User: The target is a plasmid stabilization system protein from Cyanobacteriota.

Target sequence: MSQYIISQPASRDLQDILNYFAVENVNASERFLQSFNKKCQQLVSFPNMGRQYDNLRLGLRGLPLDGYIILYQVGKDRIEIVRVVSGKRNLETLFANPEEE

Starting nanobody, numbered sequentially along its chain: AVQLQASGGGFVQPGGSLRLSCAASGFTYSSYDMNWFRQAPGKEREFVSPIFSNGGYTYYADSVKGRFTISRDNSKNTVYLQMNSLRAEDTATYYCAKGLDPDFGQEPPFYWGQGTQVTVSS

Predicted structure:
Amino acid sequence: MSQYIISQPASRDLQDILNYFAVENVNASERFLQSFNKKCQQLVSFPNMGRQYDNLRLGLRGLPLDGYIILYQVGKDRIEIVRVVSGKRNLETLFANPEEE
Amino acid sequence: AVQLQASGGGFVQPGGSLRLSCAASGFTYSSYDMNWFRQAPGKEREFVSPIFSNGGYTYYADSVKGRFTISRDNSKNTVYLQMNSLRAEDTATYYCAKGLDPDFGQEPPFYWGQGTQVTVSS
């Protein structure tokens, strides 16, 4: 395992979160991005450290970050970041109606 | 300076129990997630379980699920790992690790404490 990639949906999630933080404090936005990058580096080193969410999607895992959850999948050669969502959200409803996403 | 002191390891027979402790200092303990990892001789370090500062989701590696229980006592700045039904394959050095601090952008992915040896043998 040597790298991670960020899917288009996760990139949009991340941009929305960074914009939210930047409204109040640009330093908070930078700290969140730094923490996100560090969490992704942890996942490259320990791909299975995230909680299993197979009940939502086979092979899905999640790692908490500052009130959010980094949802990801482990590929052959890389980690794919699938979504970055609020931890207050009911994750079962996030995947229950994919057409309503 | 961040210090993490793991203790409670020792020699135990298969089927036995041990309780590991990790005392923390040098940071605001209640604000950080804590983790247990282990490393058997000749193997890569393996994730065991996290415990989150907000009382969030506790979960375990498949190899220990149902046998190990993580807990924390913020008043003592200590994380615990209760290990039951121990097996020979649980023999390893056990490490506690401080989770990432969003305010310190230059920190490594984990800050590692000193390990404590657990040996399970008949």

All structures and effects on binding here are computed predictions, not measurements.

Is the effect on affinity of swapping the binder's tyrosine 59 to valine and leucine 100 to valine positive, negative, or null?

Advisor: About null, by prediction, so the start remains the template. Val59 still rests against target Gly50 and Arg51 but loses tyrosine's hydrogen bond to the Met49 backbone. Val100 keeps target Lys38 and gives up Lys39 and Gln42. New contacts, including a salt bridge from binder Asp33 to target Lys39, may compensate.

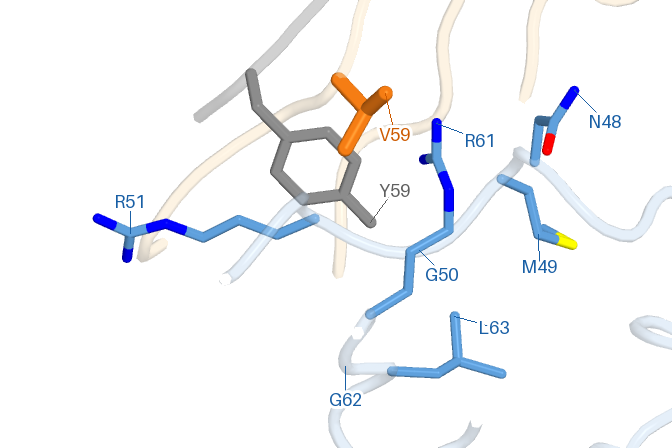
Tyrosine 59 to valine, with the old side chain gray, the new one orange, and target residues including Met49, Gly50 and Arg51 blue. Dashes in these pictures mark polar contacts in a single prediction; the discussion ignores those that don't recur across predictions.

User: With aspartate 33 to asparagine and phenylalanine 110 to tyrosine, is binding tightened or loosened?

Advisor: Loosened, by the look of the prediction. The template's Phe110 nestles against target Gln42, Phe46 and Met49, a largely oily patch that may disfavor a hydroxyl, while Asp33 grazes target Lys39. This design cannot be placed reliably, and either swap could be responsible.

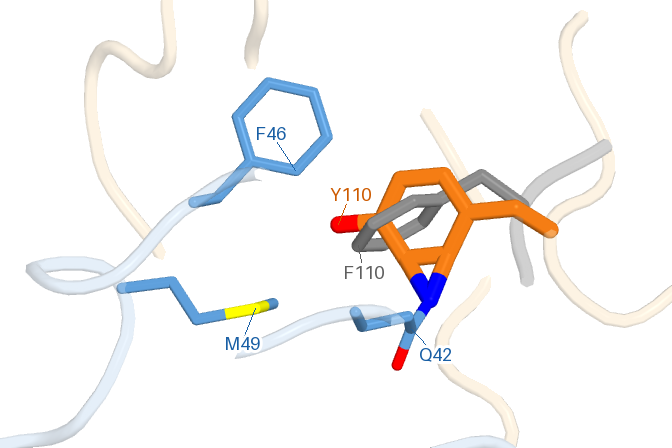
Phenylalanine 110 to tyrosine, beside target Gln42, Phe46 and Met49.

User: Do leucine 100 to phenylalanine and phenylalanine 110 to methionine make a better or a worse binder?

Advisor: A worse binder, as modelled. A ring may crowd the spot where Leu100 meets target Lys38, Lys39 and Gln42, or flexible methionine may replace Phe110's flat face poorly. The new arrangement is too uncertain to tell.

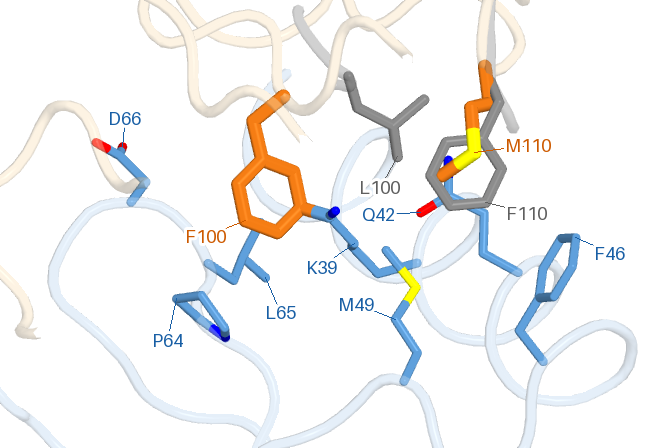
Leucine 100 to phenylalanine and phenylalanine 110 to methionine, near target Lys39, Gln42, Phe46 and Met49.

User: Is the effect of proline 102 to tryptophan with proline 109 to leucine positive, negative, or null?

Advisor: Negative for predicted affinity. In the template's CDR3 loop, Pro102 brushes target Arg31 and Ser35, and Pro109's backbone hydrogen bonds to target Gln42. Removing both prolines might slacken the loop, but no dependable structure confirms it.

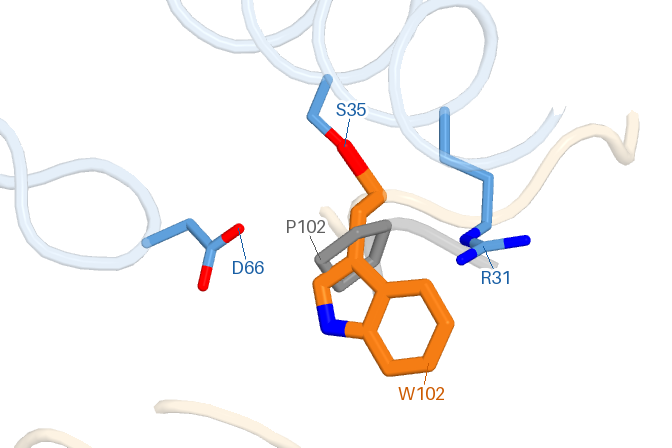
Proline 102 to tryptophan, with target Arg31, Ser35 and Asp66.

User: With proline 109 to tyrosine alone, is binding tightened or loosened?

Advisor: Loosened, the prediction says. A bulky ring may fit badly where the binder's backbone meets target Gln42, though tyrosine's own contacts are unresolved.

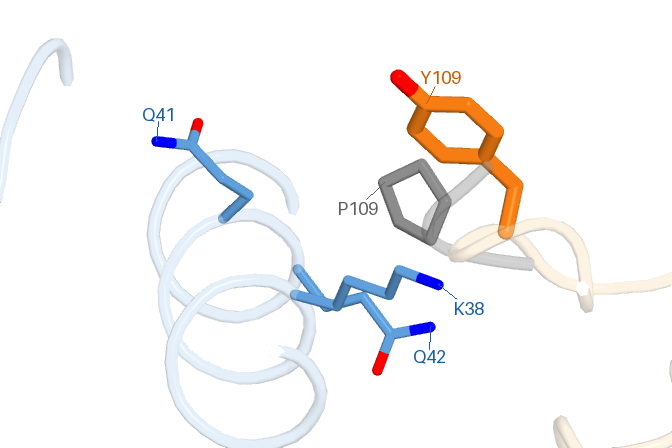
Proline 109 to tyrosine, near target Lys38, Gln41 and Gln42.

User: Does glycine 99 to aspartate turn this into a better or a worse binder?

Advisor: A far better binder, as computed, and the new template. Gly99 has no lasting contact, whereas Asp99 forms a salt bridge with target Lys39 and a hydrogen bond with Gln42. A short carboxylate suits both the positive amine and the amide, which seems to outweigh lost packing of binder Arg45 against target Phe46 and binder Tyr57 against target Arg51.

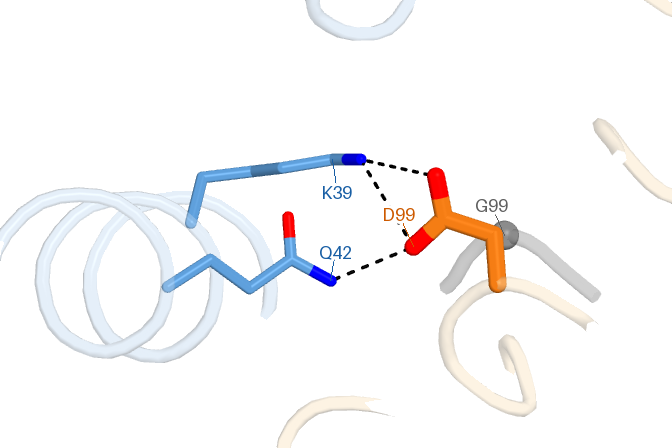
Glycine 99 to aspartate, beside target Lys39 and Gln42.

User: On this template, is the effect of leucine 100 to valine positive, negative, or null?

Advisor: Essentially null for predicted affinity, so leucine stays. The shorter valine still reaches target Lys38 but misses Gln42, suggesting that this bit of packing contributes little.

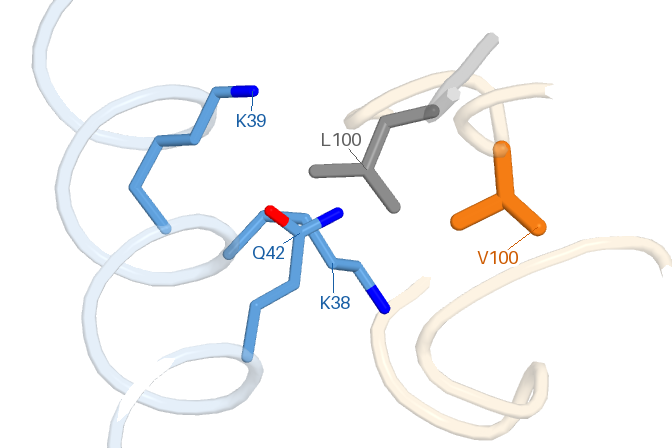
Leucine 100 to valine, with target Lys38, Lys39 and Gln42.

User: With tyrosine 59 to asparagine and aspartate 101 to glycine, is binding tightened or loosened?

Advisor: Greatly loosened, according to the prediction. Binder Tyr59 lies across target Met49, Gly50 and Arg51 and bonds to the Met49 backbone, while binder Asp101 has no regular partner. Losing the ring is the likelier cause, but glycine could also unsettle the loop, and no trustworthy complex emerges.

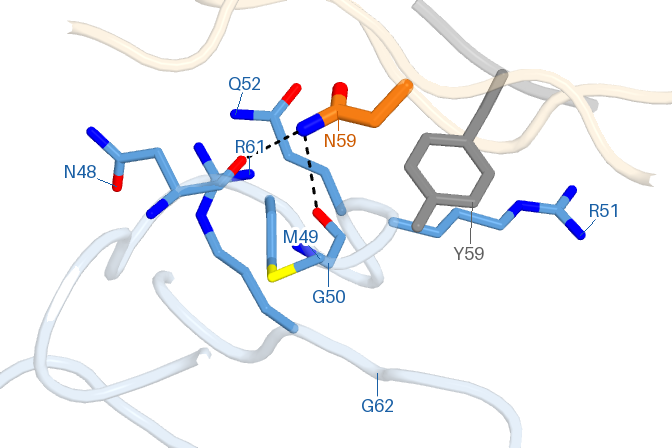
Tyrosine 59 to asparagine, near target Asn48, Met49, Gly50 and Arg51.

User: Do tyrosine 59 to isoleucine and glycine 105 to isoleucine give a better or a worse binder?

Advisor: A far worse one is predicted. Isoleucine lacks Tyr59's ring and hydroxyl, and a branched side chain at 105 may distort the binder backbone that hydrogen bonds to target Lys38. Both are inferences from the template, since this design's placement is unclear.

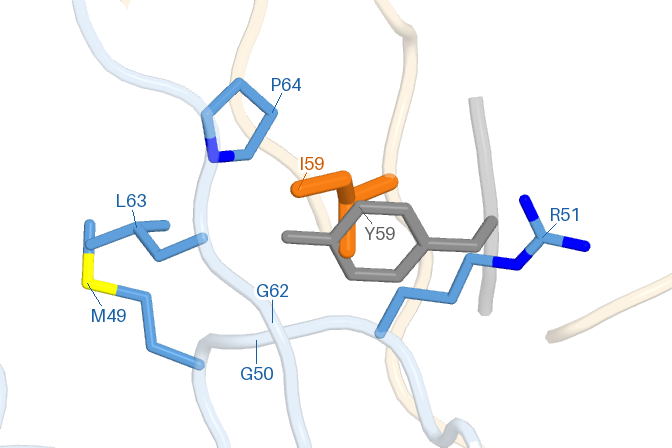
Tyrosine 59 to isoleucine, with target Met49, Gly50, Arg51 and Pro64.

User: Is the effect of tyrosine 29 to valine with phenylalanine 104 to serine positive, negative, or null?

Advisor: Positive for expected affinity, and both swaps enter the template. The local contacts don't explain it: Phe104's packing against target Arg31 and Gln34 disappears, and neither new residue holds the target consistently. The binder may settle differently, since its Asp33 gains a salt bridge with target Lys39, and its Tyr57 hydrogen bonds to target Arg51 and leans on Pro64.

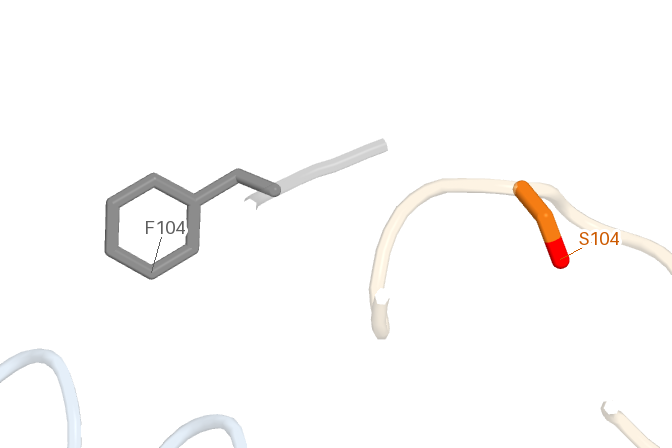
Phenylalanine 104 to serine, with the old binder laid onto the new pose and no target residue close enough to draw.

User: With tyrosine 57 to alanine and phenylalanine 110 to valine, is binding tightened or loosened?

Advisor: Sharply loosened, as modelled. Ala57 only skims target Arg51, losing the hydrogen bond there and the packing against Pro64. Val110 retains target Gln42 but falls short of hydrophobic Phe46 and Met49. Either missing ring could account for the drop.

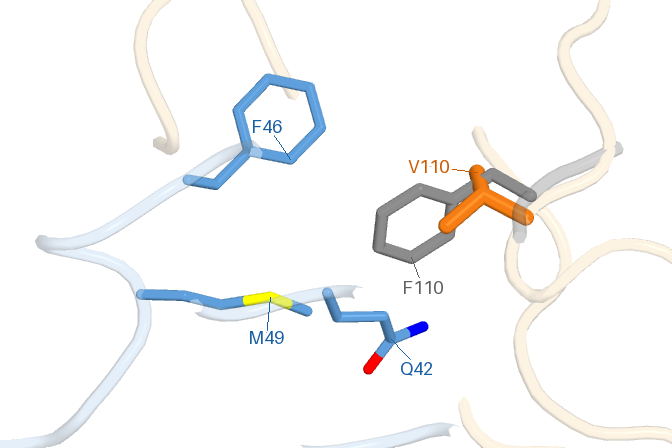
Phenylalanine 110 to valine, beside target Gln42, Phe46 and Met49.

User: Do asparagine 35 to arginine and aspartate 99 to glutamate make the binder better or worse?

Advisor: Far worse, by prediction. Arg35 lies against target Met49 but brings positive charge close to Lys39. Glu99 pairs with target Lys38 and Lys39 yet loses the Gln42 hydrogen bond, and binder Tyr57 lets go of target Arg51 and Pro64. Repulsion, the longer acid, or both may outweigh the added salt bridge.

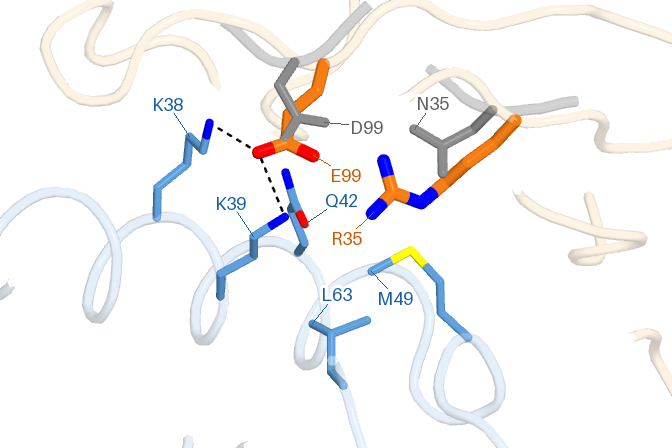
Aspartate 99 to glutamate and asparagine 35 to arginine, near target Lys38, Lys39, Gln42 and Met49.

User: Is the effect of tyrosine 59 to asparagine by itself positive, negative, or null?

Advisor: Strongly negative for computed affinity. Asn59 hydrogen bonds to the backbone of target Asn48, Met49 and Gly50, but of tyrosine's packing only that against Arg51 survives. Binder Tyr57 and Asp62 also lose hydrogen bonds to target Arg51 and Gln52, respectively. Extra polar contacts apparently cannot replace the ring's broad fit.

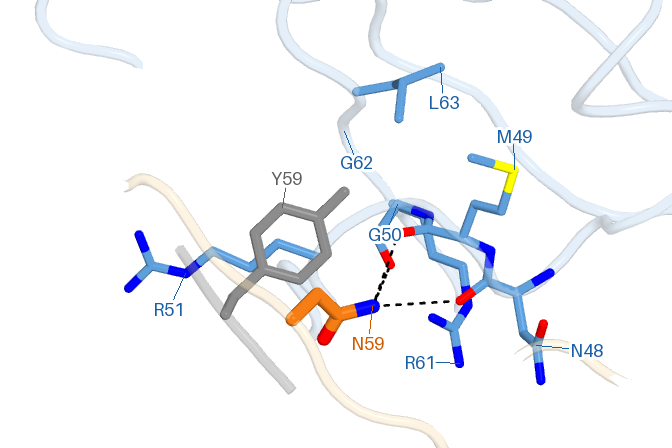
Tyrosine 59 to asparagine, beside target Asn48, Met49, Gly50 and Arg51.

User: With tyrosine 59 to arginine and phenylalanine 110 to isoleucine, is binding tightened or loosened?

Advisor: Much loosened, the prediction suggests. Arg59 could repel target Arg51, and Ile110 may cover target Phe46 and Met49 less well than a ring. Without a credible bound structure, both explanations are tentative.

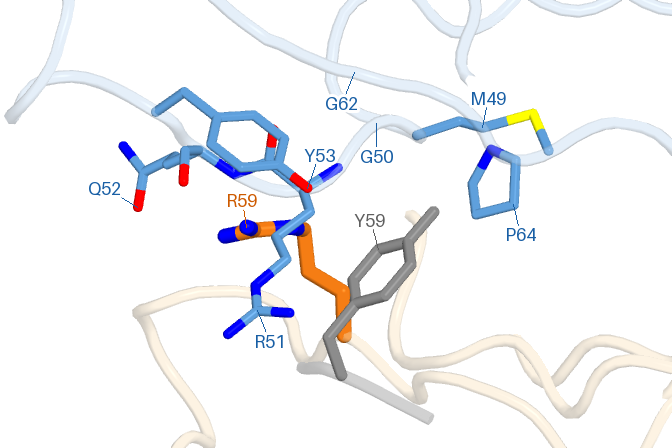
Tyrosine 59 to arginine, with the variant laid onto the template's pose near target Met49, Gly50 and Arg51.

User: Do proline 102 to tryptophan and proline 109 to asparagine yield a better or a worse binder?

Advisor: Neither; predicted binding stays comparable, and the template stands. Trp102 extends its packing from target Gln34 to Arg31 and Ser35. Asn109 gives up target Lys38 and Gln41 but stays against Gln42, making a backbone hydrogen bond to it. Binder Tyr57 loses its bond to target Arg51. Gains and losses may cancel, and neither proline appears indispensable here.

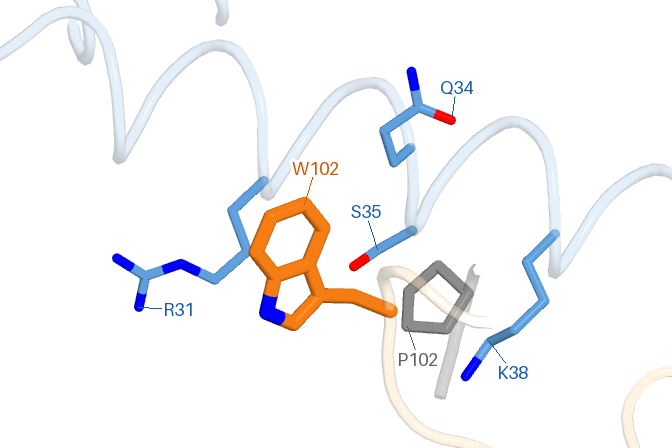
Proline 102 to tryptophan, with the old binder laid onto the new pose near target Arg31, Gln34 and Ser35.

User: Is the effect of asparagine 54 to tyrosine with tyrosine 59 to valine positive, negative, or null?

Advisor: Heavily negative, as predicted. Tyr54 gains a hydrogen bond to the target's Gly87 backbone, while Val59 keeps its packing but loses the bond to target Met49. Binder Tyr57, Asp62 and Trp112 also part from target Pro64, Gln52 and Phe46, respectively. Val59 is tolerated in the first design, so the cost may depend on the template or on Tyr54.

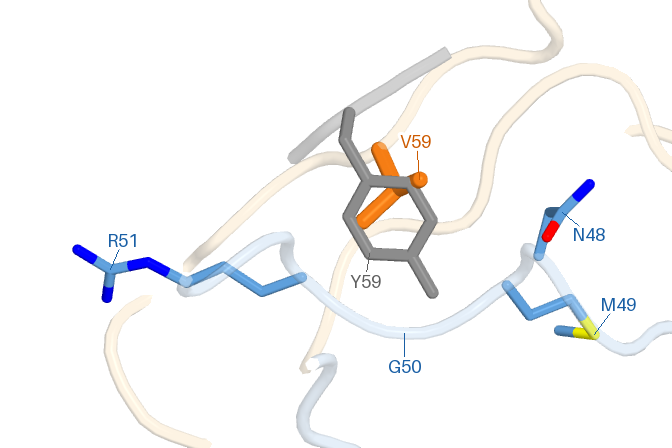
Tyrosine 59 to valine, with the old binder laid onto the new pose beside target Met49, Gly50 and Arg51.

User: With serine 53 to lysine and tyrosine 57 to glutamate, is binding tightened or loosened?

Advisor: Tightened, by the look of the prediction, making this the template. Ser53 has no stable partner, but Lys53 reaches a salt bridge with target Asp66. Glu57 trades tyrosine's hydrogen bond to target Arg51 and packing against Pro64 for a salt bridge with Arg51. Both swaps match opposite charges, and their shares cannot be separated.

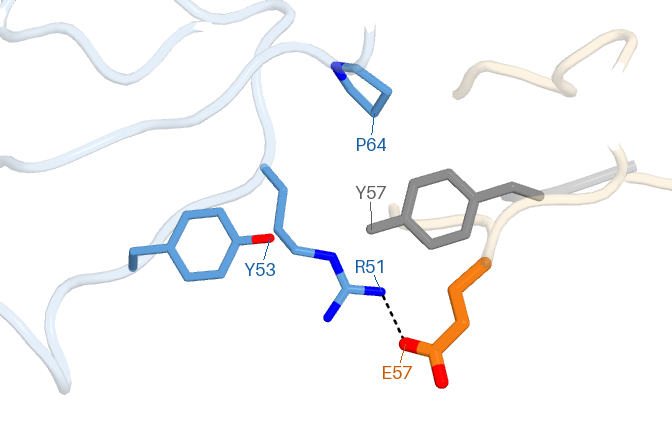
Tyrosine 57 to glutamate, near target Arg51, Tyr53 and Pro64.

User: Do proline 50 to glutamate and glutamate 57 to asparagine make a better or a worse binder?

Advisor: A far worse binder, as computed. Glu50 gains a salt bridge with target Lys39, but neutral Asn57 loses target Arg51. Binder Lys53 and Pro109 also lose their bonds to target Asp66 and Gln42, respectively. Target Lys39 already has acidic partners, so another may add little, and replacing proline may shift the CDR2 loop.

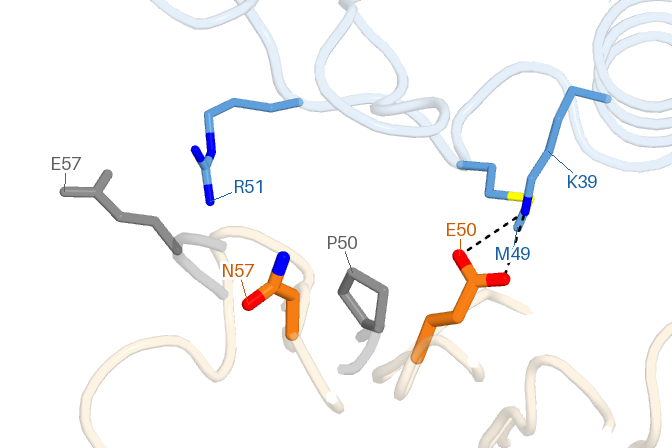
Proline 50 to glutamate and glutamate 57 to asparagine, with target Lys39, Met49 and Arg51.

User: Which design is best overall?

Advisor: The one carrying tyrosine 29 to valine, serine 53 to lysine, tyrosine 57 to glutamate, glycine 99 to aspartate and phenylalanine 104 to serine. It is predicted to bind far better than the start, with a confidently modelled interface.

Its sequence: AVQLQASGGGFVQPGGSLRLSCAASGFTVSSYDMNWFRQAPGKEREFVSPIFKNGGETYYADSVKGRFTISRDNSKNTVYLQMNSLRAEDTATYYCAKDLDPDSGQEPPFYWGQGTQVTVSS

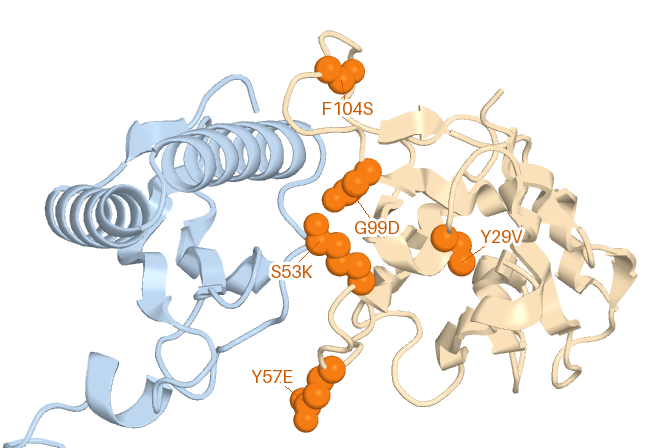
The whole final complex, with the target pale blue, the binder pale orange, and side chains that differ from the start as orange spheres.

User: What does this target want from a binder?

Advisor: The predictions favor matched charges around aromatic packing. The clearest gain is a short acid at binder position 99, serving target Lys39 and Gln42. Binder Asp33 also pairs with target Lys39, binder Glu57 with target Arg51, and binder Lys53 with target Asp66.

The binder's Phe37, Phe47, Phe110 and Trp112 cover the target's Phe46 and Met49 patch, its Phe52 meets target Pro64, and its Tyr59 combines ring packing with a hydrogen bond to the target's Met49 backbone. The binder's backbone at 58, 104 and 109 bonds to target Arg51, Lys38 and Gln42, respectively. Binder positions 100, 102 and 104 appear to allow some variety.

The predictions disfavor asparagine at binder position 59 and tyrosine at 109. With less certainty, because the swaps come in pairs, they also argue against replacing Phe110, putting a small neutral residue at 57, or bringing positive charge near target Lys39.